# Antibody mutations against the halobacterial protein CutA

The target is the divalent-cation tolerance protein CutA from Halobacteria: MTTVYVTVPTDHADDIATTLVEERLAACVNRFPITSTYRWEDEVHTDDEVALLVKTTDKAYRELEERVLDLHPHDVPCIERFNESHVLEAFADWREEATT

The starting antibody Fv has these VH and VL sequences: VH: QVQLVQSGAEVKKPGASVKVSCKASGYDIGNHRNSWVRQAPGQGIEWMGWIRPDTGLFNYAQKVQGRVTMTTDRSTSTAYMDLRSLRSDDTAVYYCARRQKGDRPSSDDYYPTFVWGQGTTVTVSS VL: DVVMTQSPLSLPVTLGQPASISCRSSQSYSESSGKPDFNWFQQRPGQSPRRLIYKISERDSGVPDRFSGSGSGTDFTLKISRVEAEDVGFYYCMQDYKGVWTFGGGTKVEIK

Predicted complex (target, then binder):
Amino acid sequence: MTTVYVTVPTDHADDIATTLVEERLAACVNRFPITSTYRWEDEVHTDDEVALLVKTTDKAYRELEERVLDLHPHDVPCIERFNESHVLEAFADWREEATT
Amino acid sequence: QVQLVQSGAEVKKPGASVKVSCKASGYDIGNHRNSWVRQAPGQGIEWMGWIRPDTGLFNYAQKVQGRVTMTTDRSTSTAYMDLRSLRSDDTAVYYCARRQKGDRPSSDDYYPTFVWGQGTTVTVSS
Amino acid sequence: DVVMTQSPLSLPVTLGQPASISCRSSQSYSESSGKPDFNWFQQRPGQSPRRLIYKISERDSGVPDRFSGSGSGTDFTLKISRVEAEDVGFYYCMQDYKGVWTFGGGTKVEIK
Repeated sequence: MTTVYVTVPTDHADDIATTLVEERLAACVNRFPITSTYRWEDEVHTDDEVALLVKTTDKAYRELEERVLDLHPHDVPCIERFNESHVLEAFADWREEATT
Repeated sequence: QVQLVQSGAEVKKPGASVKVSCKASGYDIGNHRNSWVRQAPGQGIEWMGWIRPDTGLFNYAQKVQGRVTMTTDRSTSTAYMDLRSLRSDDTAVYYCARRQKGDRPSSDDYYPTFVWGQGTTVTVSS
Repeated sequence: DVVMTQSPLSLPVTLGQPASISCRSSQSYSESSGKPDFNWFQQRPGQSPRRLIYKISERDSGVPDRFSGSGSGTDFTLKISRVEAEDVGFYYCMQDYKGVWTFGGGTKVEIK
């Protein structure tokens, strides 16, 4: 089981989240409005973005990453994979079923 | 602006191999599929496959499966397509292509351009 | 395998008049299989292809507004509202489904 953290521009969040669930690469995607502060080309920027918490499986991860890289508008997107120490058994079963 | 610059024309005999290069001008190749197609004389466009430089993942068209190898060299921003056991019906113009994406912090760069190489003519004749 | 069928194969047009090119996919991608990205390309004589339309109806950067795309399901259309001399060449529909590109057979547009 794995949870993937992805940040996306606000106007791309819905399309990316929906596509990942429709294509069975994720069981669900939680979406959070965020404010990002970062350095780019020696300047500090502040942008409104959306964070995605993508609930998926280890088996689906490679295809998920590939698809996010395809859909994401940025050349170098934020994609971070977290291993859960524990997932509620019924939720893990549902996640596995949803991601075939 | 990003340009894809391909290697020059090749003339080959049946059974030989050809390796076509595709260099991204002034730019690292990034997180996109580097795709290859071909167009036989007077014919339509046929997809051959893609490779993604950072992951090493690839997918080849069934028609060329087993005869094609696609590779990248990130240090030179160059993609390669190697086609082996050439036949006369492999005579075509070969193109590399990719989607150009934007840099952070641009939030509006969704698919700003679709970039093609200039094409490489490969002629296979006895 | 998916087949993209274009019609007409040859389209002689009069300058300043509208033109319409159809493309039909042999398979629908509704439901849980995901939806392909549907594109149109122009290839002028002696040149590399150029993307005109993506996501069925979105014009690519620098594409004149006389080009428009539409469609749903398996049926898609490229329209040129007023044909200009520079529009001569081949037009291809293309389905991008998870990185697999399937092109139509092409439509030759020429001035009669």

The site spans an acid-rich helix from target R62 to L71, the following loop from H72 to D75, a second helix carrying E22 and E23, and strands bearing Y38, W40, H45 and E49. Numbering is sequential along each chain.

All structures and effects on binding here come from a model's prediction and scoring of the interface, with nothing measured. Each design is compared with the parent sequence, the best so far. Initially this is the starting Fv, which the model cannot place confidently on CutA.

## Design 1

What follows from VH Y27K + S106Y, in CDR-H1 and CDR-H3?

Prediction: The design is inferior by the score. One loop trades an aromatic ring for a positive charge and the other gains a ring, but neither complex is reliable enough for contacts to explain the drop.

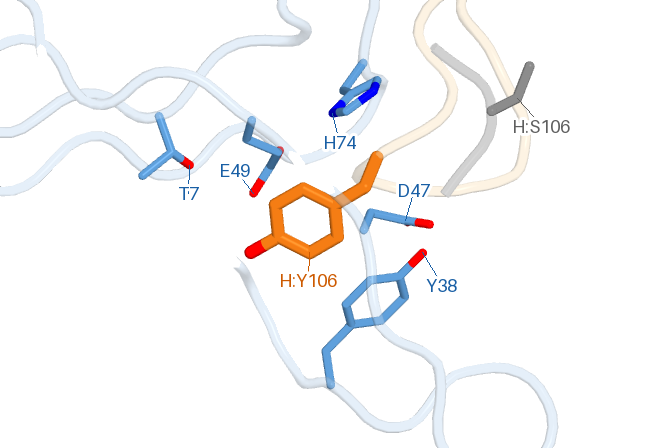
VH S106Y near target Y38, D47, E49 and H74, with the old binder overlaid on the new pose; in close-ups, old side chains are gray, new ones orange and target residues blue. Dashes in these pictures mark polar contacts in a single prediction; the discussion ignores those that don't recur across predictions.

## Design 2

How does VH D103W + VL S33N, in CDR-H3 and CDR-L1, compare?

Prediction: By the score, it is inferior. A large aromatic replaces an acid and an amide replaces a hydroxyl, yet the antibody's placement stays uncertain. Neither mutation can be singled out.

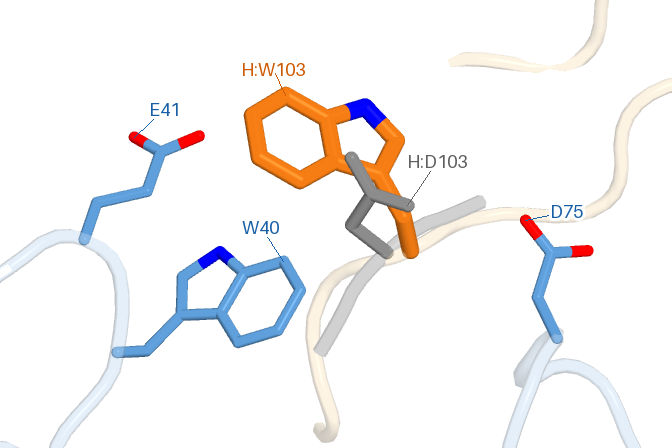
VH D103W with target W40, E41 and D75.

## Design 3

What does VH R104P do in CDR-H3?

Prediction: This mutation is inferior by the score. Proline removes a positive charge and restricts the backbone. Either could matter against an acidic target, but there is no dependable pose to check.

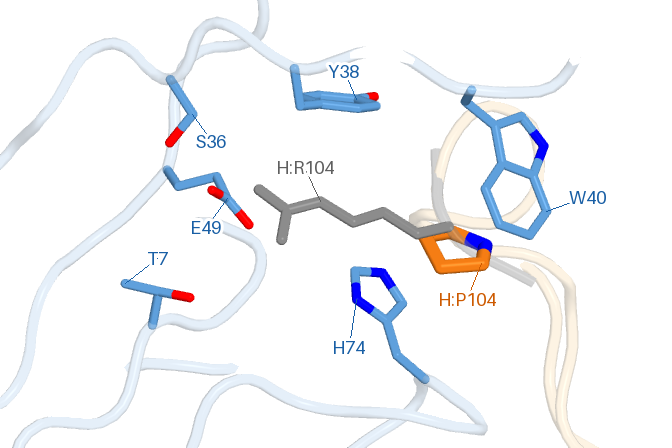
VH R104P among target Y38, W40, E49 and H74.

## Design 4

And VH R33V, in CDR-H1?

Prediction: The score marks it as inferior, so the starting Fv remains the parent sequence. Losing a positive charge may be unfavorable here, although the binding mode is unresolved both before and after.

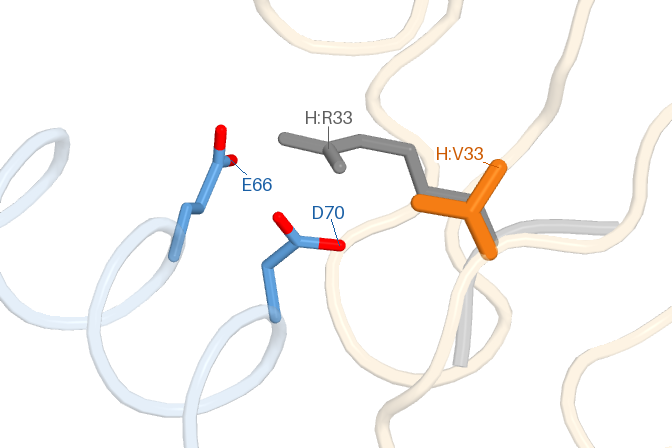
VH R33V beside target E66 and D70.

## Design 5

What comes of VH G56E + D103P, in CDR-H2 and CDR-H3?

Prediction: The pair is superior by the score and becomes the parent sequence. A credible pose emerges, with VH P103 resting against target W40, while VH E56 has no consistent partner. Proline offers the tryptophan a nonpolar surface that aspartate lacks and may steady the loop, but the two mutations' shares are unknown.

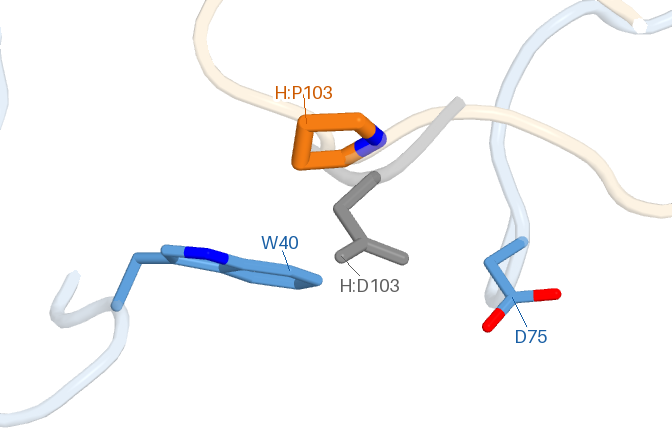
VH D103P with target W40 and D75.

## Design 6

What is the effect of VH D54I in CDR-H2?

Prediction: Superior by the score, this design is the new parent sequence. The aspartate has no lasting contact, whereas isoleucine meets target L69. Removing a negative charge beside an acidic helix, and adding a nonpolar contact, plausibly both help.

Neighbors adjust too. VH R33 settles against target D70, VH W50 meets target E66, and the VH T55 backbone hydrogen-bonds to target R62. Salt bridges from VH R52 to target E65 and from VL K98 to target E63 disappear, as does a like-charge approach between VL E31 and target E22.

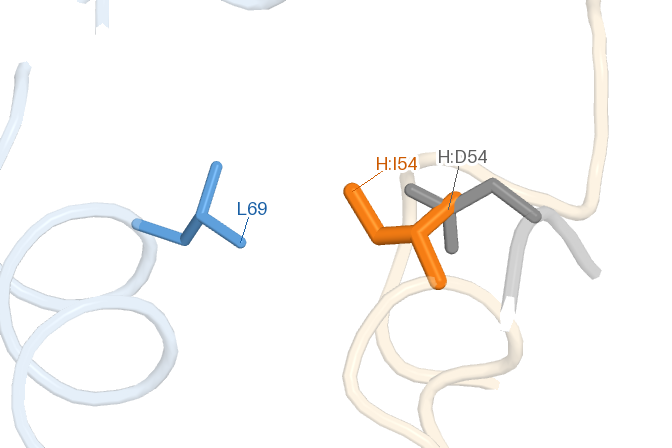
VH D54I next to target L69.

## Design 7

How does VH R104P + VL S33P, in CDR-H3 and CDR-L1, fare?

Prediction: It is far inferior by the score, and the pose becomes unreliable. In the parent sequence, VH R104 lies against target Y38, W40 and H74, forms a salt bridge with E49 and makes a backbone hydrogen bond to H74. VL S33 hydrogen-bonds to target E22. Proline supplies neither arginine's reach and charge nor serine's hydroxyl, so both losses may count.

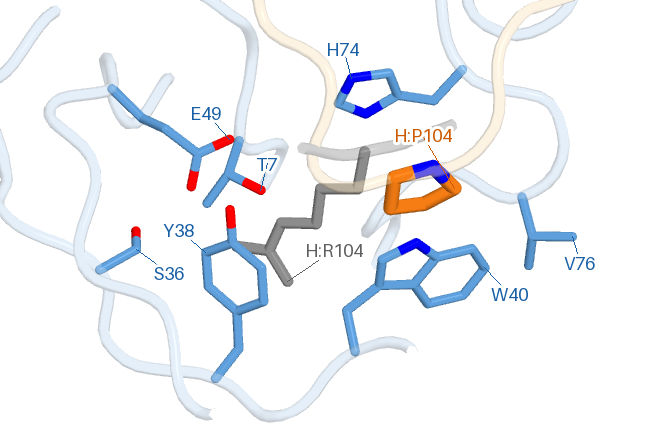
VH R104P with target Y38, W40, E49 and H74.

## Design 8

What about VH Q100I + R104P, both in CDR-H3?

Prediction: The score shows a far inferior design, with no trustworthy placement. VH Q100 only grazes target D75, while VH R104 joins an aromatic patch to target E49. Losing the arginine is the likelier cause, though isoleucine's effect is not isolated.

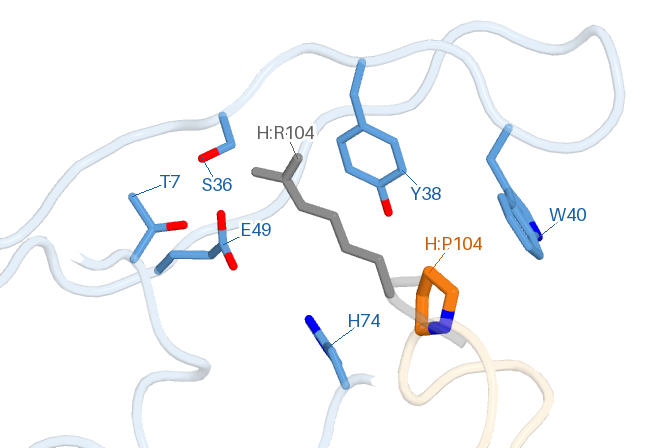
VH R104P near target S36, Y38, W40, E49 and H74.

## Design 9

What happens with VH R33Y + R104K, in CDR-H1 and CDR-H3?

Prediction: This combination is far inferior by the score, and the model no longer settles on a pose. VH R33 forms salt bridges with target E66 and D70, which tyrosine cannot do. Lysine keeps the charge at VH 104 but lacks arginine's flat guanidinium group, which suits aromatic neighbors. Either change could be responsible.

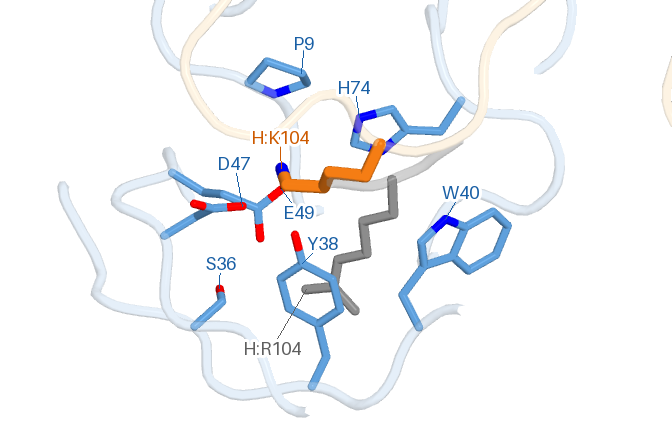
VH R104K with target Y38, W40, D47, E49 and H74.

## Design 10

Where does VH T55A + VL K98Y, in CDR-H2 and CDR-L3, stand?

Prediction: Far inferior by the score, it also lacks a dependable pose. VH T55 sits against target E65 and E66 and hydrogen-bonds to E66, an interaction alanine's side chain cannot supply. VL K98 lies close to the like-charged target R67 but pairs with E23. Tyrosine removes that salt bridge along with any repulsion, so both chains give up a polar contact.

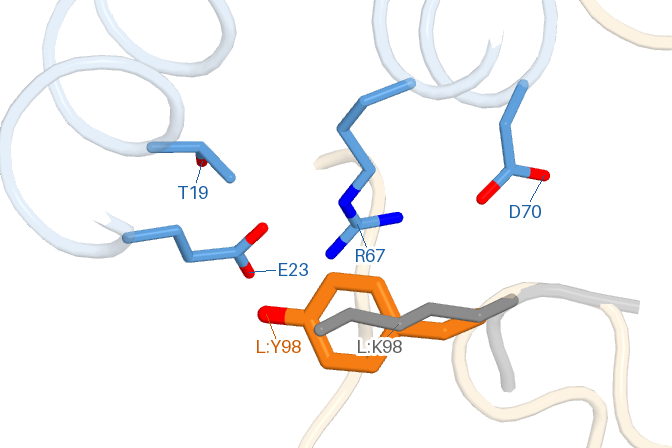
VL K98Y near target T19, E23, R67 and D70, with the variant overlaid on the earlier pose.

## Design 11

How does CDR-H2 respond to VH R52M + T55Q?

Prediction: The result is far inferior by the score. Methionine keeps VH R52's contact with target E66 and L69 but cannot retain the E66 salt bridge. Glutamine touches target L69 in place of threonine's contacts with R62, E65 and E66.

VH I54, L57 and K101 also lose contacts, despite a new salt bridge from VL K55 to target D15. The helix appears to need polar partners as well as a matching shape.

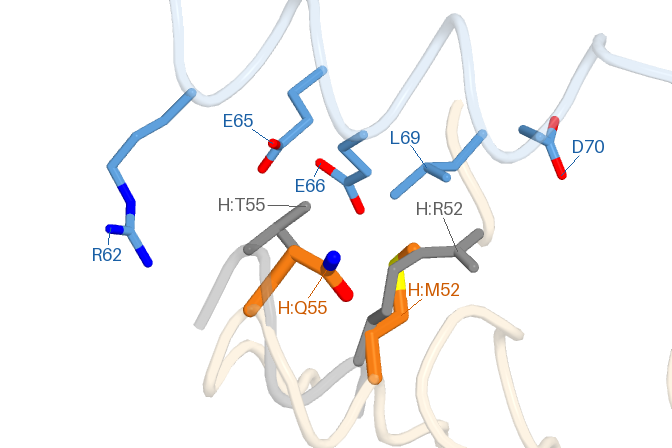
VH R52M + T55Q with target R62, E65, E66, L69 and D70.

## Design 12

What results from VH L57E + P105L, in CDR-H2 and CDR-H3?

Prediction: By the score, the design is far inferior. VH L57 lies across target R62, E63 and E66, whereas glutamate keeps only a salt bridge to R62. Leucine at VH 105 preserves proline's contacts with target Y38, W40 and H45.

VH T55 loses its hydrogen bonds, and VH D108 approaches the like-charged target D11, although VH N31 gains contact with target D75. A poorer fit to the helix is a plausible explanation.

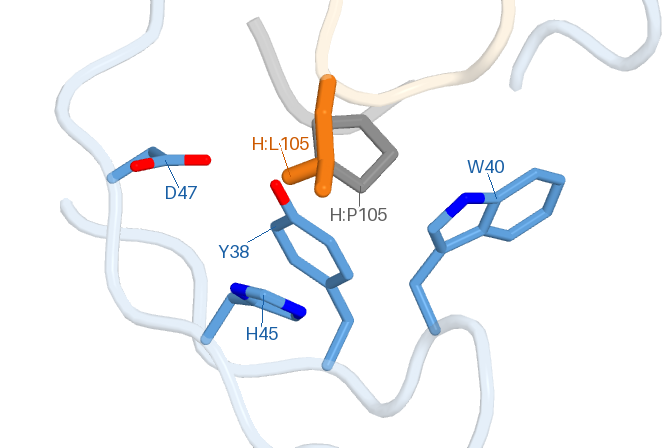
VH P105L with target Y38, W40, H45 and D47.

## Design 13

And VH L57E + R104G, in the same two loops?

Prediction: This pair is far inferior by the score, and the antibody shifts position. Glutamate only brushes target R62. Glycine keeps just a faint touch on target W40 from arginine's broad network. VH I54 and T55 lose helix contacts, while VL K98 pairs with target E63. Weakening two separate patches probably accounts for the shift.

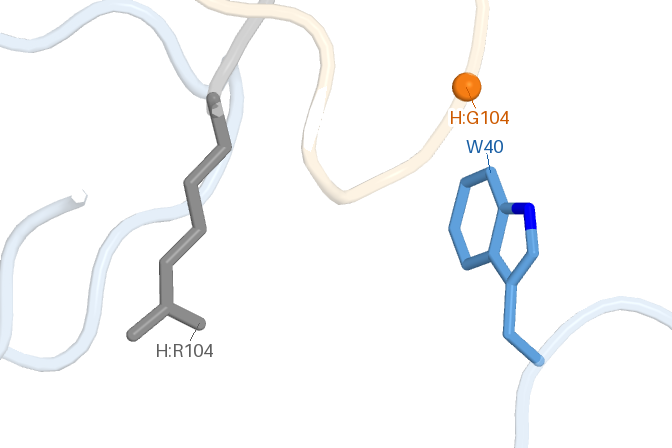
VH R104G beside target W40, with the old binder overlaid on the new pose.

## Design 14

What does VH L57M + R104P, in CDR-H2 and CDR-H3, give?

Prediction: It gives a design far inferior by the score, with an uncertain pose. Methionine is a conservative replacement for the leucine facing target R62, E63 and E66. Suspicion therefore falls mainly on losing VH R104's aromatic contacts and salt bridge, in line with design 3.

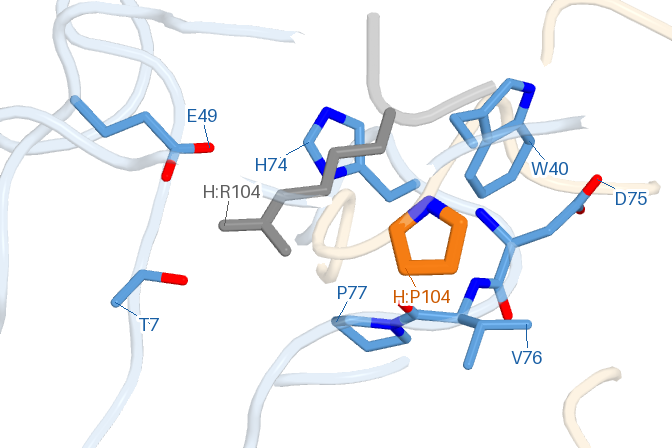
VH R104P near target W40, E49, H74 and D75, with the variant overlaid on the earlier pose.

## Design 15

How does VH I54H + P103H, in CDR-H2 and CDR-H3, perform?

Prediction: The score rates it superior, and it becomes the parent sequence. VH H54 exchanges isoleucine's contact with target L69 for a hydrogen bond to E65. VH H103 stays against target W40, as proline does. VL S33 gains a backbone hydrogen bond to target R67, though VL D96 approaches the like-charged target D70.

Histidine can donate a hydrogen bond to an acid or lie against an aromatic ring, so either mutation could contribute.

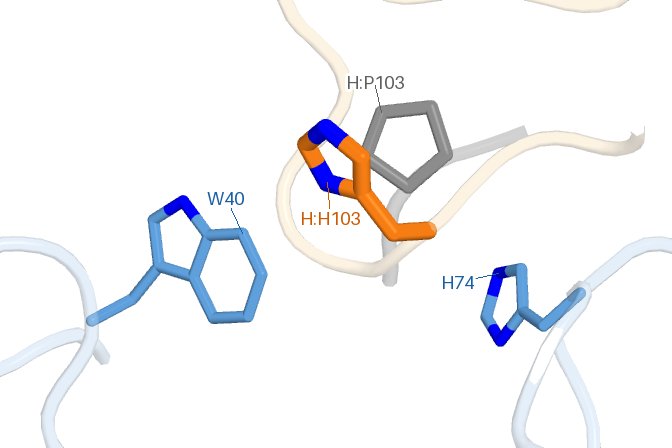
VH P103H with target W40 and H74.

## Design 16

What is the outcome of VH L57Y + P105A, in CDR-H2 and CDR-H3?

Prediction: The design is far inferior by the score. Tyrosine retains leucine's contacts with target R62, E63 and E66 and adds a hydrogen bond to the E63 backbone. Alanine still meets target Y38, W40 and H45. Only the bond from VL S33 to target R67 is lost, so the contacts do not explain a drop this large.

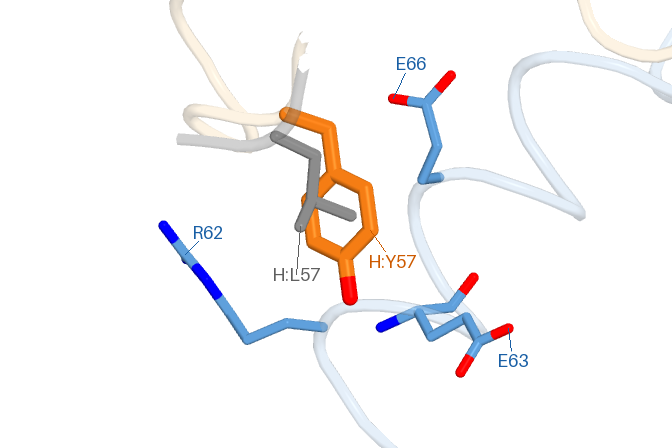
VH L57Y with target R62, E63 and E66.

## Design 17

What changes with VH P105W + VL S33Y, in CDR-H3 and CDR-L1?

Prediction: The design is about level by the score, and the parent sequence stays. Tryptophan keeps proline's contacts with target Y38 and W40 but loses H45. Tyrosine gives up serine's bonds to target E23 and R67 and lies against T18, T19 and E22 instead. VL G34 gains backbone hydrogen bonds to target D15 and T19. Gains and losses may roughly cancel.

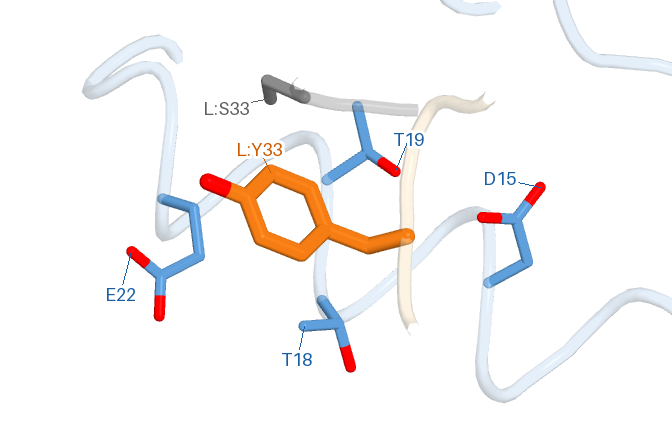
VL S33Y with target D15, T18, T19 and E22, with the old binder overlaid on the new pose.

## Design 18

How does VH T55Y + VL G99S, in CDR-H2 and CDR-L3, turn out?

Prediction: It proves far inferior by the score. Tyrosine contacts target R62 and hydrogen-bonds to E65, but loses threonine's bonds to R62 and E66. Serine turns glycine's glancing contact with target D70 into a hydrogen bond.

VH R52 gains a salt bridge to target E65, while VH R33, W50 and H54 lose contacts with target D70, E66 and E65, respectively. The larger ring may disturb the fit along the helix, though its effect is not isolated.

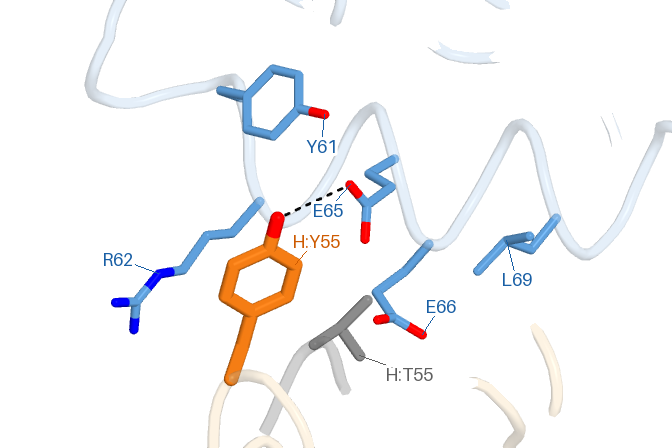
VH T55Y with target Y61, R62, E65, E66 and L69.

## What the predictions favor against CutA

Design 15 is the best overall, carrying VH D54H + G56E + D103H. It is far superior to the start by the score, with a moderately confident predicted interface.

Its sequences are: VH: QVQLVQSGAEVKKPGASVKVSCKASGYDIGNHRNSWVRQAPGQGIEWMGWIRPHTELFNYAQKVQGRVTMTTDRSTSTAYMDLRSLRSDDTAVYYCARRQKGHRPSSDDYYPTFVWGQGTTVTVSS VL: DVVMTQSPLSLPVTLGQPASISCRSSQSYSESSGKPDFNWFQQRPGQSPRRLIYKISERDSGVPDRFSGSGSGTDFTLKISRVEAEDVGFYYCMQDYKGVWTFGGGTKVEIK

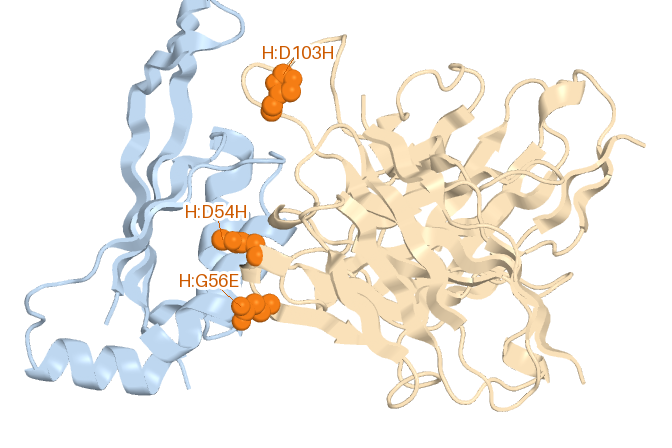
The final complex, with the target pale blue, the binder pale orange and side chains that differ from the start as orange spheres.

Along the acidic helix, the predictions favor positive charges and hydrogen-bond donors. VH R33 pairs with target E66 and D70, and VH R52 with E66. VH H54 bonds to target E65, and the small VH T55 to E66. VH W50 and L57 add close packing, while VH E56 now pairs with target R62. At VH 54, isoleucine and histidine both feature in designs superior to those with aspartate.

On the strands, the favored arrangement is VH R104 reaching target Y38, H74 and E49, with H103 against W40 and P105 against Y38, W40 and H45. The target loop takes a salt bridge at D75 from VH R98 and hydrogen bonds from VH K101, G102 and Y110. VL S33 and K98 supply polar partners for target E23, although VL 33 and VH 105 together tolerate larger rings.

The predictions argue against replacing VH R33 or R104, since every design that does so is inferior, including each single mutation. Changes at VH R52, T55 and L57 and VL K98 also look risky, though they appear only in pairs. An added hydrogen bond or salt bridge is no assurance of better predicted binding, especially when neighboring contacts on the helix are lost.